# Antibody replacements against a Kazal-like domain

The target was a Kazal-like domain-containing protein from Bacteroidota, possibly a single domain of it: MKKISAVFILLSIITFSSCSKYKNDGCIDEKRIKENAPCNKMLLPVCGCNGKTYGNACVAENAGVLSWKEGKCN

The starting binder was an antibody Fv: VH: QVQLQQSGAEVKKPGESLKISCEASGYSIMDFYVGWVRQMPGKGLEWMGIIVLSDNIIRYSPPFQGQVTITADRSITTAYLEWSSLKASDTAMYYCARGLDIEIEHSKDPWGQGTLVTVSS VL: DIQMTQSPDSLAVSLGERATINCESSQTLYYDPYDRDALAWYQQKPGQPPKLLISWASNRISGVPDRFSGSGSGTSFTLTISSLQAEDVAVYYCQQYDQVPRTFGQGTRLEIK

The predicted pose of the binder on its target:
Amino acid sequence: MKKISAVFILLSIITFSSCSKYKNDGCIDEKRIKENAPCNKMLLPVCGCNGKTYGNACVAENAGVLSWKEGKCN
Amino acid sequence: QVQLQQSGAEVKKPGESLKISCEASGYSIMDFYVGWVRQMPGKGLEWMGIIVLSDNIIRYSPPFQGQVTITADRSITTAYLEWSSLKASDTAMYYCARGLDIEIEHSKDPWGQGTLVTVSS
Amino acid sequence: DIQMTQSPDSLAVSLGERATINCESSQTLYYDPYDRDALAWYQQKPGQPPKLLISWASNRISGVPDRFSGSGSGTSFTLTISSLQAEDVAVYYCQQYDQVPRTFGQGTRLEIK
């Protein structure tokens, strides 16, 4: 019984740590945020390095996102 | 009020070059993007590619990659579709269209009137 | 790439009756930020460019008659004309705009029976 409880605790800690992997540390440069800058309206989704889907690259860039891949996030 | 005006019909021979145009009016230059659609005689619509001028993005559907060139002139808000060497199989109606955007509530999706390209000996 | 398949290829419906056109996508069109599907329906009459009828699967465009409605989600979508009118004779296309390349269905020809 006690051995099973220890394994559960370790698995829980590992799972929780994996969930925090997608923090925006180093993905958002607050100096690059442009709240009032216009963007084209083309729907061409990108997945930011923060795991968030943006409607297009211009929107991601104006949100201060430093890198992204084409396509929405999974 | 956004409008798209295409250049006139073309009759060409195989091997000739061609550049057709799509002039946008009522656009903000920041929001200038145009897609191209082919419709072969009696056939359906085929999305060819898009240019997003503000982002310097050009994307092609795979069958058209390397077969045509999409360009634009931002000084006159005009997009172009260009062939370096036409084939008879390029005979089709060509539309430019803004395409659907990120807005949830669309009011219009403007299309050009079409440019008929006929390629025959 | 996302393939779009319409059914049927052609359809004949009596005036005043319901017409139903189906569209299947090879991948989900669900766009999570808006909680909507990036699917459009177009009408094309001979000699004219296509005209947008429906966006986001079910959003009827301003000026489009109430008899046109869109439904469905994920990979399966439907255009319904509740009471067919003579002016509705056209070819209808679905299009996904969730990812590039944007792709059209092959079209459905609608005629009066």

Numbering runs sequentially along each chain. The site centred on the target loop C39–P45 and extended to T53–A57, V59, E70 and K72. All structures and binding effects here were computed, and none was measured. Each round modified the incumbent, the best design so far, and was compared with it.

## The heavy chain around target N40 and K41

Round 1 tested heavy-chain D55M+I102R. D55, in CDR-H2, had hydrogen-bonded to target N40. I102, in CDR-H3, had lain against target K41, L43 and G55, with a backbone-to-backbone hydrogen bond to K41. The variant's affinity was estimated to be higher than that of the starting design, and it became the incumbent.

M55 rested on target N40 and A57. R102 kept the isoleucine's contacts, reached target M42 and V59, and hydrogen-bonded to the backbone of C39 and N40. Arginine's long stem and hydrogen-donating tip suit such a mix of nonpolar surface and backbone carbonyls, but this round could not divide the credit between the replacements.

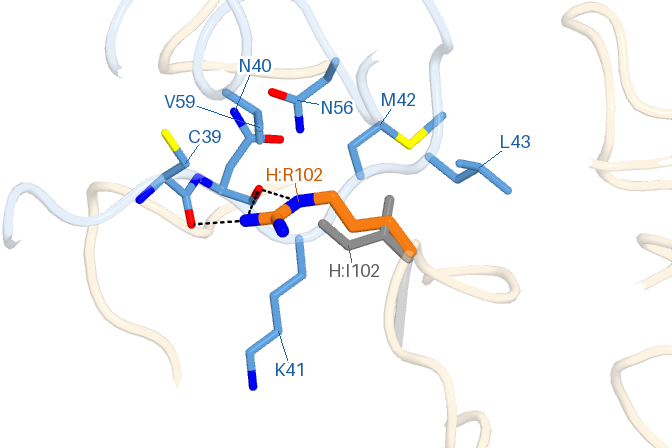
Heavy-chain I102R beside target C39–L43, N56 and V59, with the old side chain gray, the new one orange and target residues blue. In every panel, a dashed line is a polar contact in that particular model; the text goes by what most predictions agree on, which may be fewer bonds.

Round 2 tested heavy-chain E103G, removing a CDR-H3 glutamate that lay against target K41 and formed a salt bridge with it. The replacement seemed to enhance predicted affinity and was carried forward. G103 had no lasting contact with the target, so contacts did not explain the gain. The salt bridge may have been worth little in water, or glycine may have let the loop settle more comfortably.

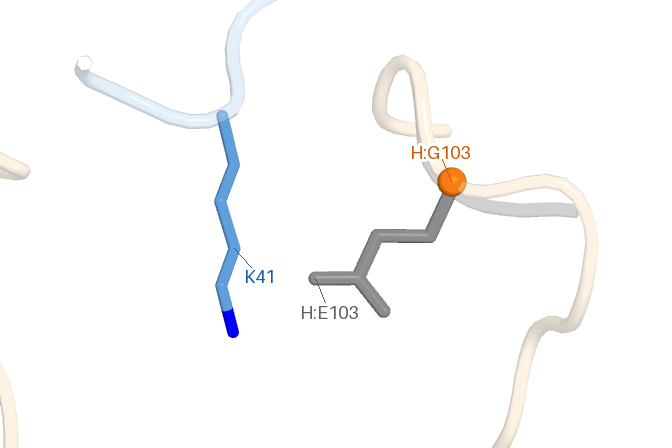
Heavy-chain E103G with target K41.

Round 3 tested heavy-chain L100E, at a CDR-H3 leucine that only grazed target L43. Predicted binding got far worse, and the incumbent stayed. The variant could not be placed reliably on the target. Since the leucine made so little contact, its role may have been to support the loop, which a charged side chain would do poorly.

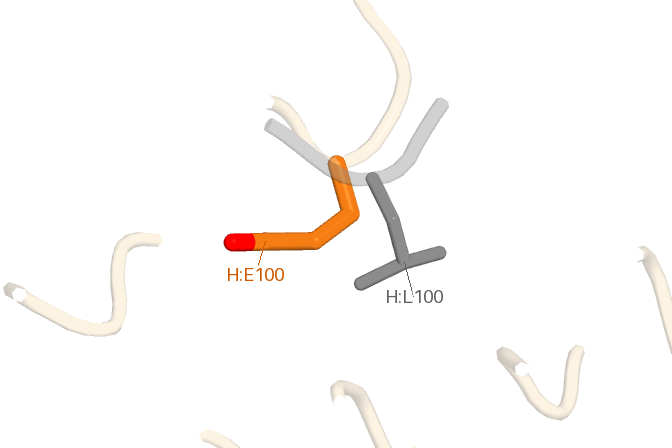
Heavy-chain L100E, with no target residue near enough to be drawn.

Round 4 tested heavy-chain D101T+E105R, both in CDR-H3. D101 had rested against target K41, while E105 had no persistent target contact. With the pair introduced, computed affinity rose, and both entered the incumbent.

T101 still lay against target K41, and R105 made no lasting contact either. Elsewhere, heavy-chain D31 gained a salt bridge with that lysine. Making the loop less acidic may have favored this pairing, though neither replacement could be credited alone.

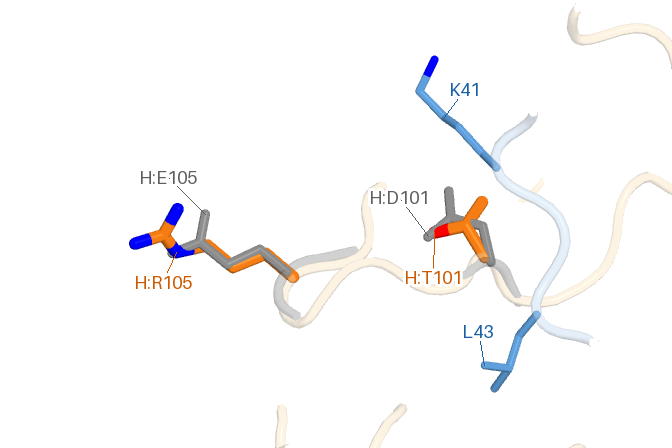
Heavy-chain D101T+E105R with target K41 and L43.

Round 5 tried heavy-chain L100E on the updated incumbent, where the leucine still only brushed target L43. The modelled interaction suffered badly, and the replacement was dropped. This time E100 lightly touched target K41 and M42, and light-chain W56 gained contact with target L43. Those contacts did not account for the loss, but the repeated result suggested that the loop needed a nonpolar residue here.

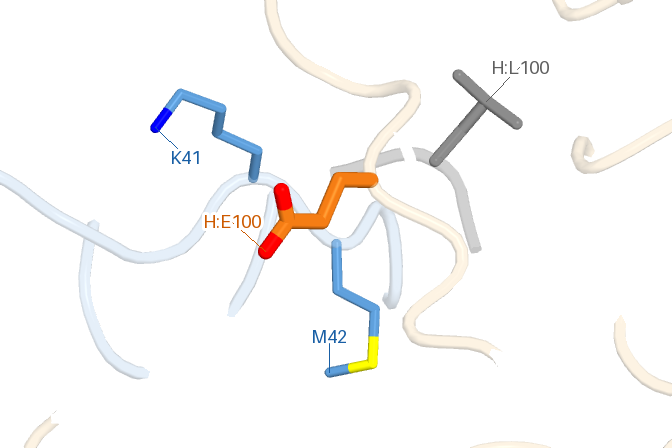
Heavy-chain L100E near target K41 and M42, with the old binder laid onto the new pose.

Round 6 tested heavy-chain R98L at the base of CDR-H3, where the arginine made only glancing contact with target K41. The variant's affinity was estimated to be far below the incumbent's, so R98 stayed. L98 had no sustained target contact, and the salt bridge between heavy-chain D31 and target K41 disappeared. The arginine probably helped organize the neighboring loops around that lysine.

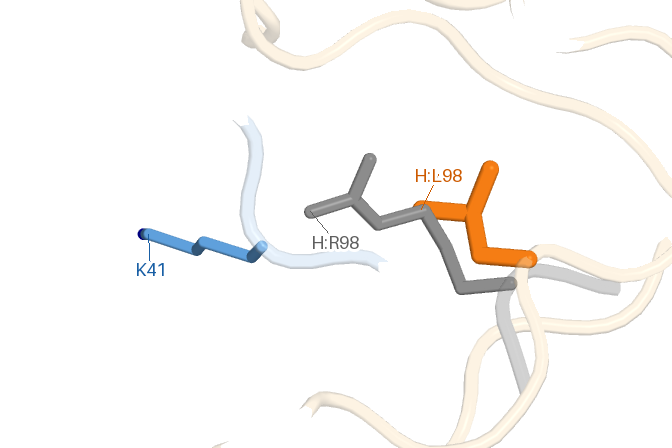
Heavy-chain R98L with target K41.

Round 7 tested heavy-chain R102G. The arginine had hydrogen-bonded to the target backbone at C39, N40 and K41, and lay across K41–L43, G55 and V59. The replacement seemed to diminish predicted affinity sharply and was not kept. No dependable bound arrangement emerged. Glycine could in principle retain the backbone-to-backbone bond, so the likely cause was the missing side chain, perhaps along with a looser loop.

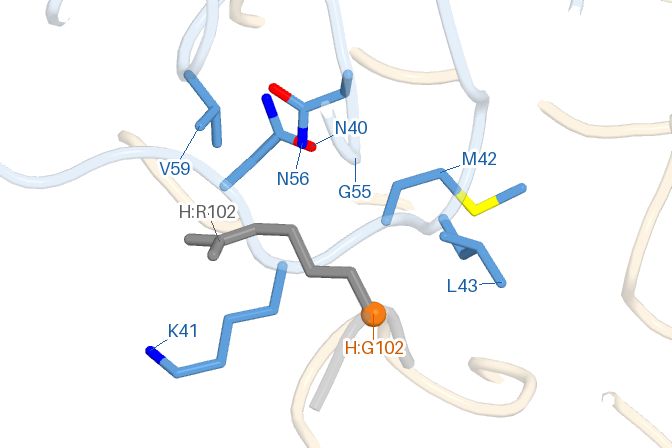
Heavy-chain R102G with target N40–L43, G55, N56 and V59.

Round 8 tested heavy-chain R102H, replacing the same arginine and its reach from target C39 to V59. Modelled binding got much worse, and the incumbent stood. H102 kept hydrogen bonds to the target backbone at N40 and K41 and most of the packing, but lost the bond to C39 and the contact with M42. Histidine, shorter and usually uncharged, apparently could not stand in for arginine.

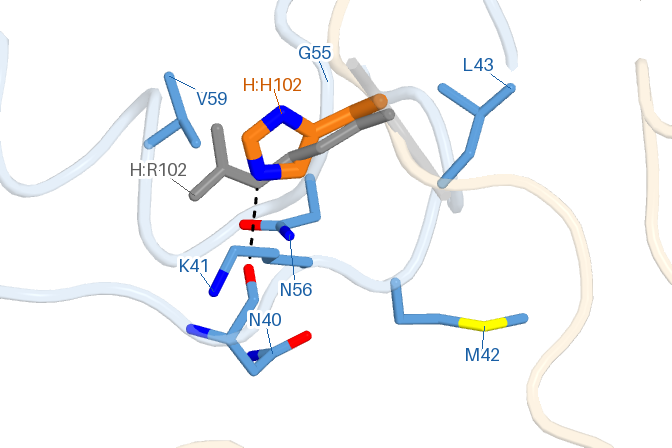
Heavy-chain R102H with target N40–L43, G55, N56 and V59.

## CDR-L3 along target M42–L44

Round 9 tested light-chain V100L, at a valine that sat against target L44. With leucine introduced, predicted affinity rose, and the variant became the incumbent. Light-chain L100 touched both M42 and L44 of the target. Its extra length probably covered more of this hydrophobic patch without bringing in a polar group.

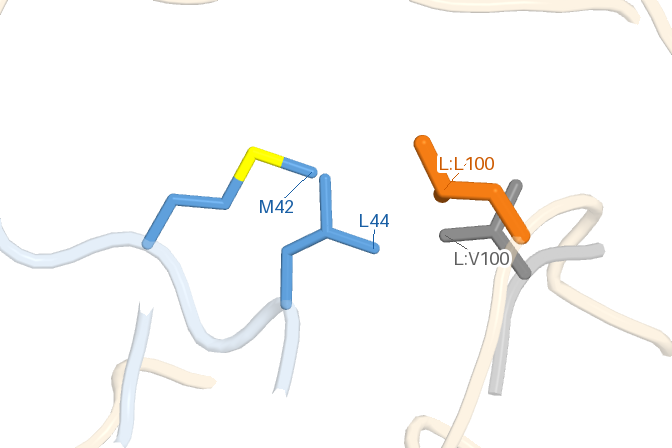
Light-chain V100L with target M42 and L44.

Round 10 tested light-chain R102T, at an arginine that hydrogen-bonded to the backbone of target L43. The predicted interaction suffered heavily, and the arginine was retained. The variant's position on the target was uncertain, so its contacts could not be read. Threonine can also donate a hydrogen bond, but was probably too short to reach that backbone.

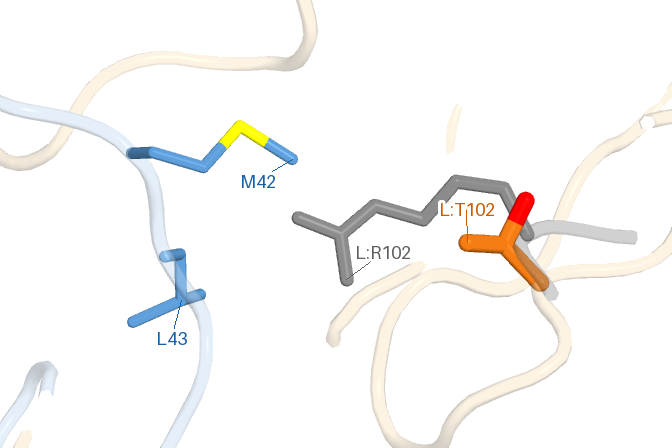
Light-chain R102T with target M42 and L43.

## Both chains, from target N40 to K72

Round 11 tested heavy-chain M55F. By then the methionine only skimmed target N40 and A57. The variant's affinity was estimated to be close to the incumbent's, and M55 stayed.

F55 lay against target N40, N56 and C58. New hydrogen bonds also ran from heavy-chain Y33 to the backbone of target M42, and from light-chain Y31 to that of target G55. The added contacts brought no clear predicted benefit, suggesting a tolerant position at the edge of the site.

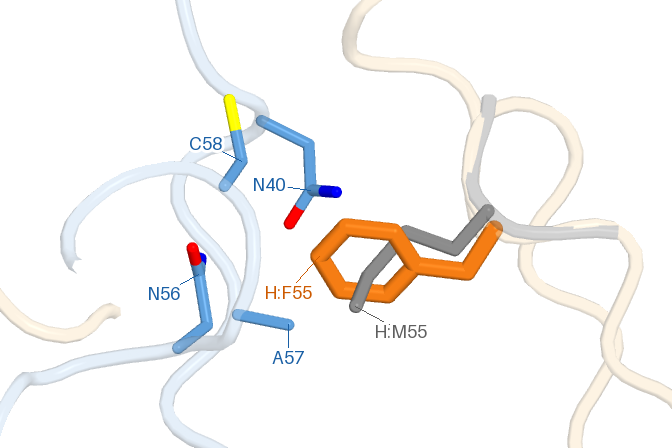
Heavy-chain M55F with target N40 and N56–C58.

Round 12 tested light-chain D98T in CDR-L3, where the aspartate rested against target K72 and formed a salt bridge with it. The replacement seemed to diminish computed affinity and was set aside. T98 only brushed target P45 and K72, and the backbone of light-chain T28 lost its hydrogen bond to K72. The negative charge had probably held the flexible lysine in place for both interactions.

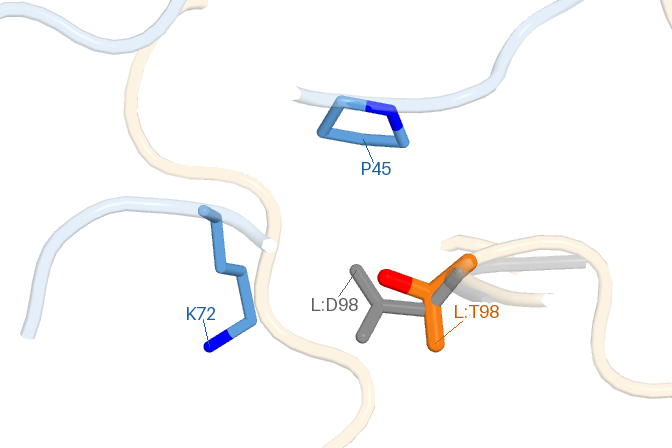
Light-chain D98T with target P45 and K72.

Round 13 tested heavy-chain T101D, restoring the original aspartate where threonine lay against target K41. Predicted binding stayed about where it was, and T101 remained. D101 touched the same lysine without forming a salt bridge. This indifference suggested that E105R had supplied more of the round 4 gain, presumably through overall charge or loop shape.

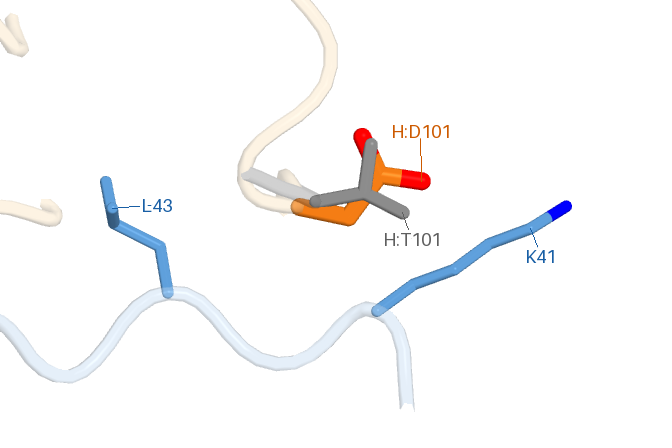
Heavy-chain T101D with target K41 and L43.

Round 14 tested heavy-chain R102I, putting the starting isoleucine in place of the arginine that bonded to the target's C39–K41 backbone. With isoleucine restored, modelled affinity fell steeply, and the incumbent was kept.

I102 retained the backbone bond to target K41 and lay against K41–L43, G55 and N56, while light-chain W56 gained contact with target L43. However, the bonds to target C39 and N40 and the contact with V59 were gone. Nonpolar packing alone seemed insufficient, which pointed to I102R as a major source of the round 1 gain.

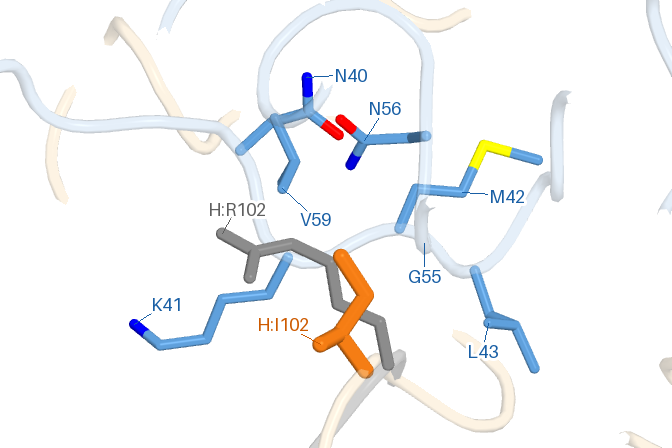
Heavy-chain R102I with target N40–L43, G55, N56 and V59.

Round 15 tested light-chain Y97D+D98N. Y97 had covered target L43, and D98 had paired with target K72. The predicted interaction suffered severely, and neither replacement was kept. No reliable complex was obtained. Aspartate is a poor partner for leucine, and asparagine cannot form a salt bridge, so either or both could have been responsible.

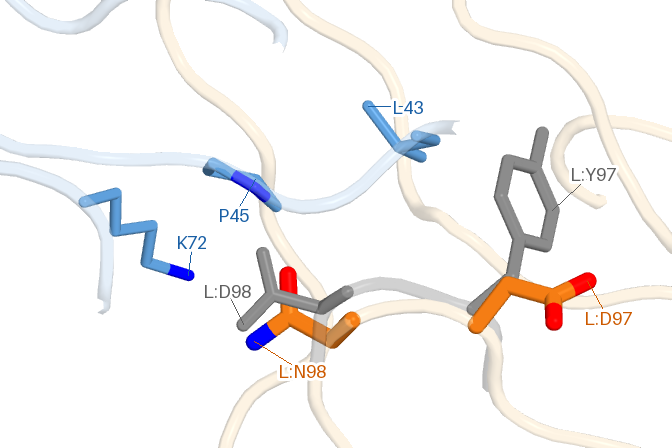
Light-chain Y97D+D98N with target L43, P45 and K72.

Round 16 tested heavy-chain R102L + light-chain D98N. The arginine had gripped the target's C39–K41 backbone, and the aspartate had bridged to target K72. The variant's affinity was estimated to be far lower than that of the incumbent, which stayed. Its placement on the target was unresolved. Losing both polar anchors was a plausible cause, consistent with earlier rounds, though their shares could not be separated.

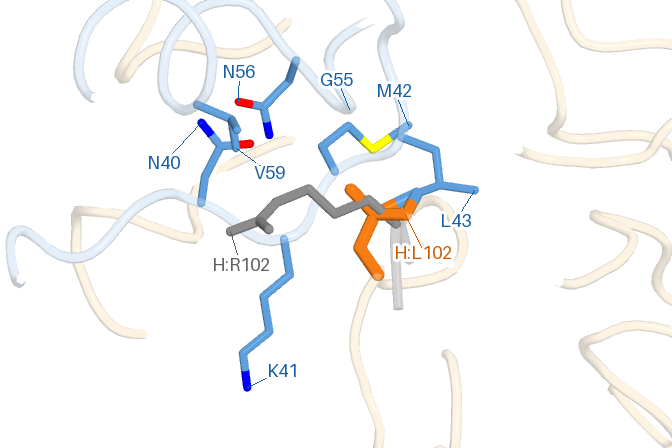
Heavy-chain R102L with target N40–L43, G55, N56 and V59.

## The whole interface

The best design was the round 9 incumbent: VH: QVQLQQSGAEVKKPGESLKISCEASGYSIMDFYVGWVRQMPGKGLEWMGIIVLSMNIIRYSPPFQGQVTITADRSITTAYLEWSSLKASDTAMYYCARGLTRGIRHSKDPWGQGTLVTVSS VL: DIQMTQSPDSLAVSLGERATINCESSQTLYYDPYDRDALAWYQQKPGQPPKLLISWASNRISGVPDRFSGSGSGTSFTLTISSLQAEDVAVYYCQQYDQLPRTFGQGTRLEIK

It carried heavy-chain D55M+D101T+I102R+E103G+E105R and light-chain V100L. It was predicted to bind far better than the starting design, with a confidently modelled interface.

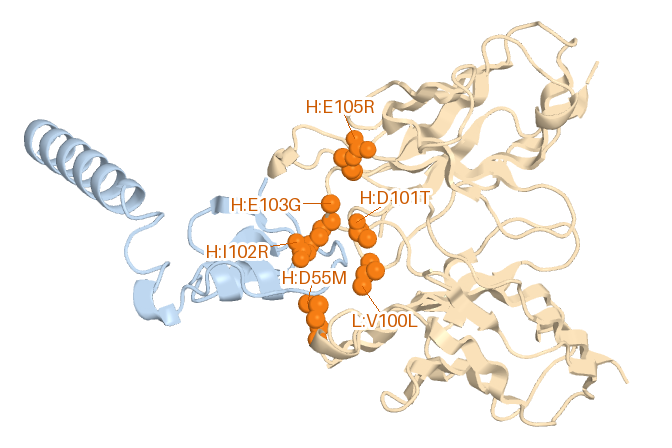
The final complex, with the target pale blue, the binder pale orange and side chains that differ from the start as orange spheres.

The predictions favored long hydrogen-bond donors against the target's loop backbone: heavy-chain R102 at C39 and N40, and light-chain R102 at L43. They favored nonpolar cover over target M42–L44, with leucine preferred to valine at light-chain 100. Heavy-chain Y33, I50 and V52 and light-chain Y31 and Y97 completed that cover, though none was tested alone.

At target K72, the predictions favored the acidic light-chain D98. Heavy-chain D31 paired with target K41 and heavy-chain R59 with target E70, both untested. Extra acid in CDR-H3 was not favored: glycine was preferred at 103, and arginine probably at 105. Heavy-chain 55 and 101 tolerated the alternatives tried on their own.

The changes to avoid, by these predictions, were shortening either R102, neutralizing light-chain D98, putting an acid at heavy-chain 100, and exchanging heavy-chain R98 for leucine. The last two positions scarcely touched the target, yet appeared to support the loops that did.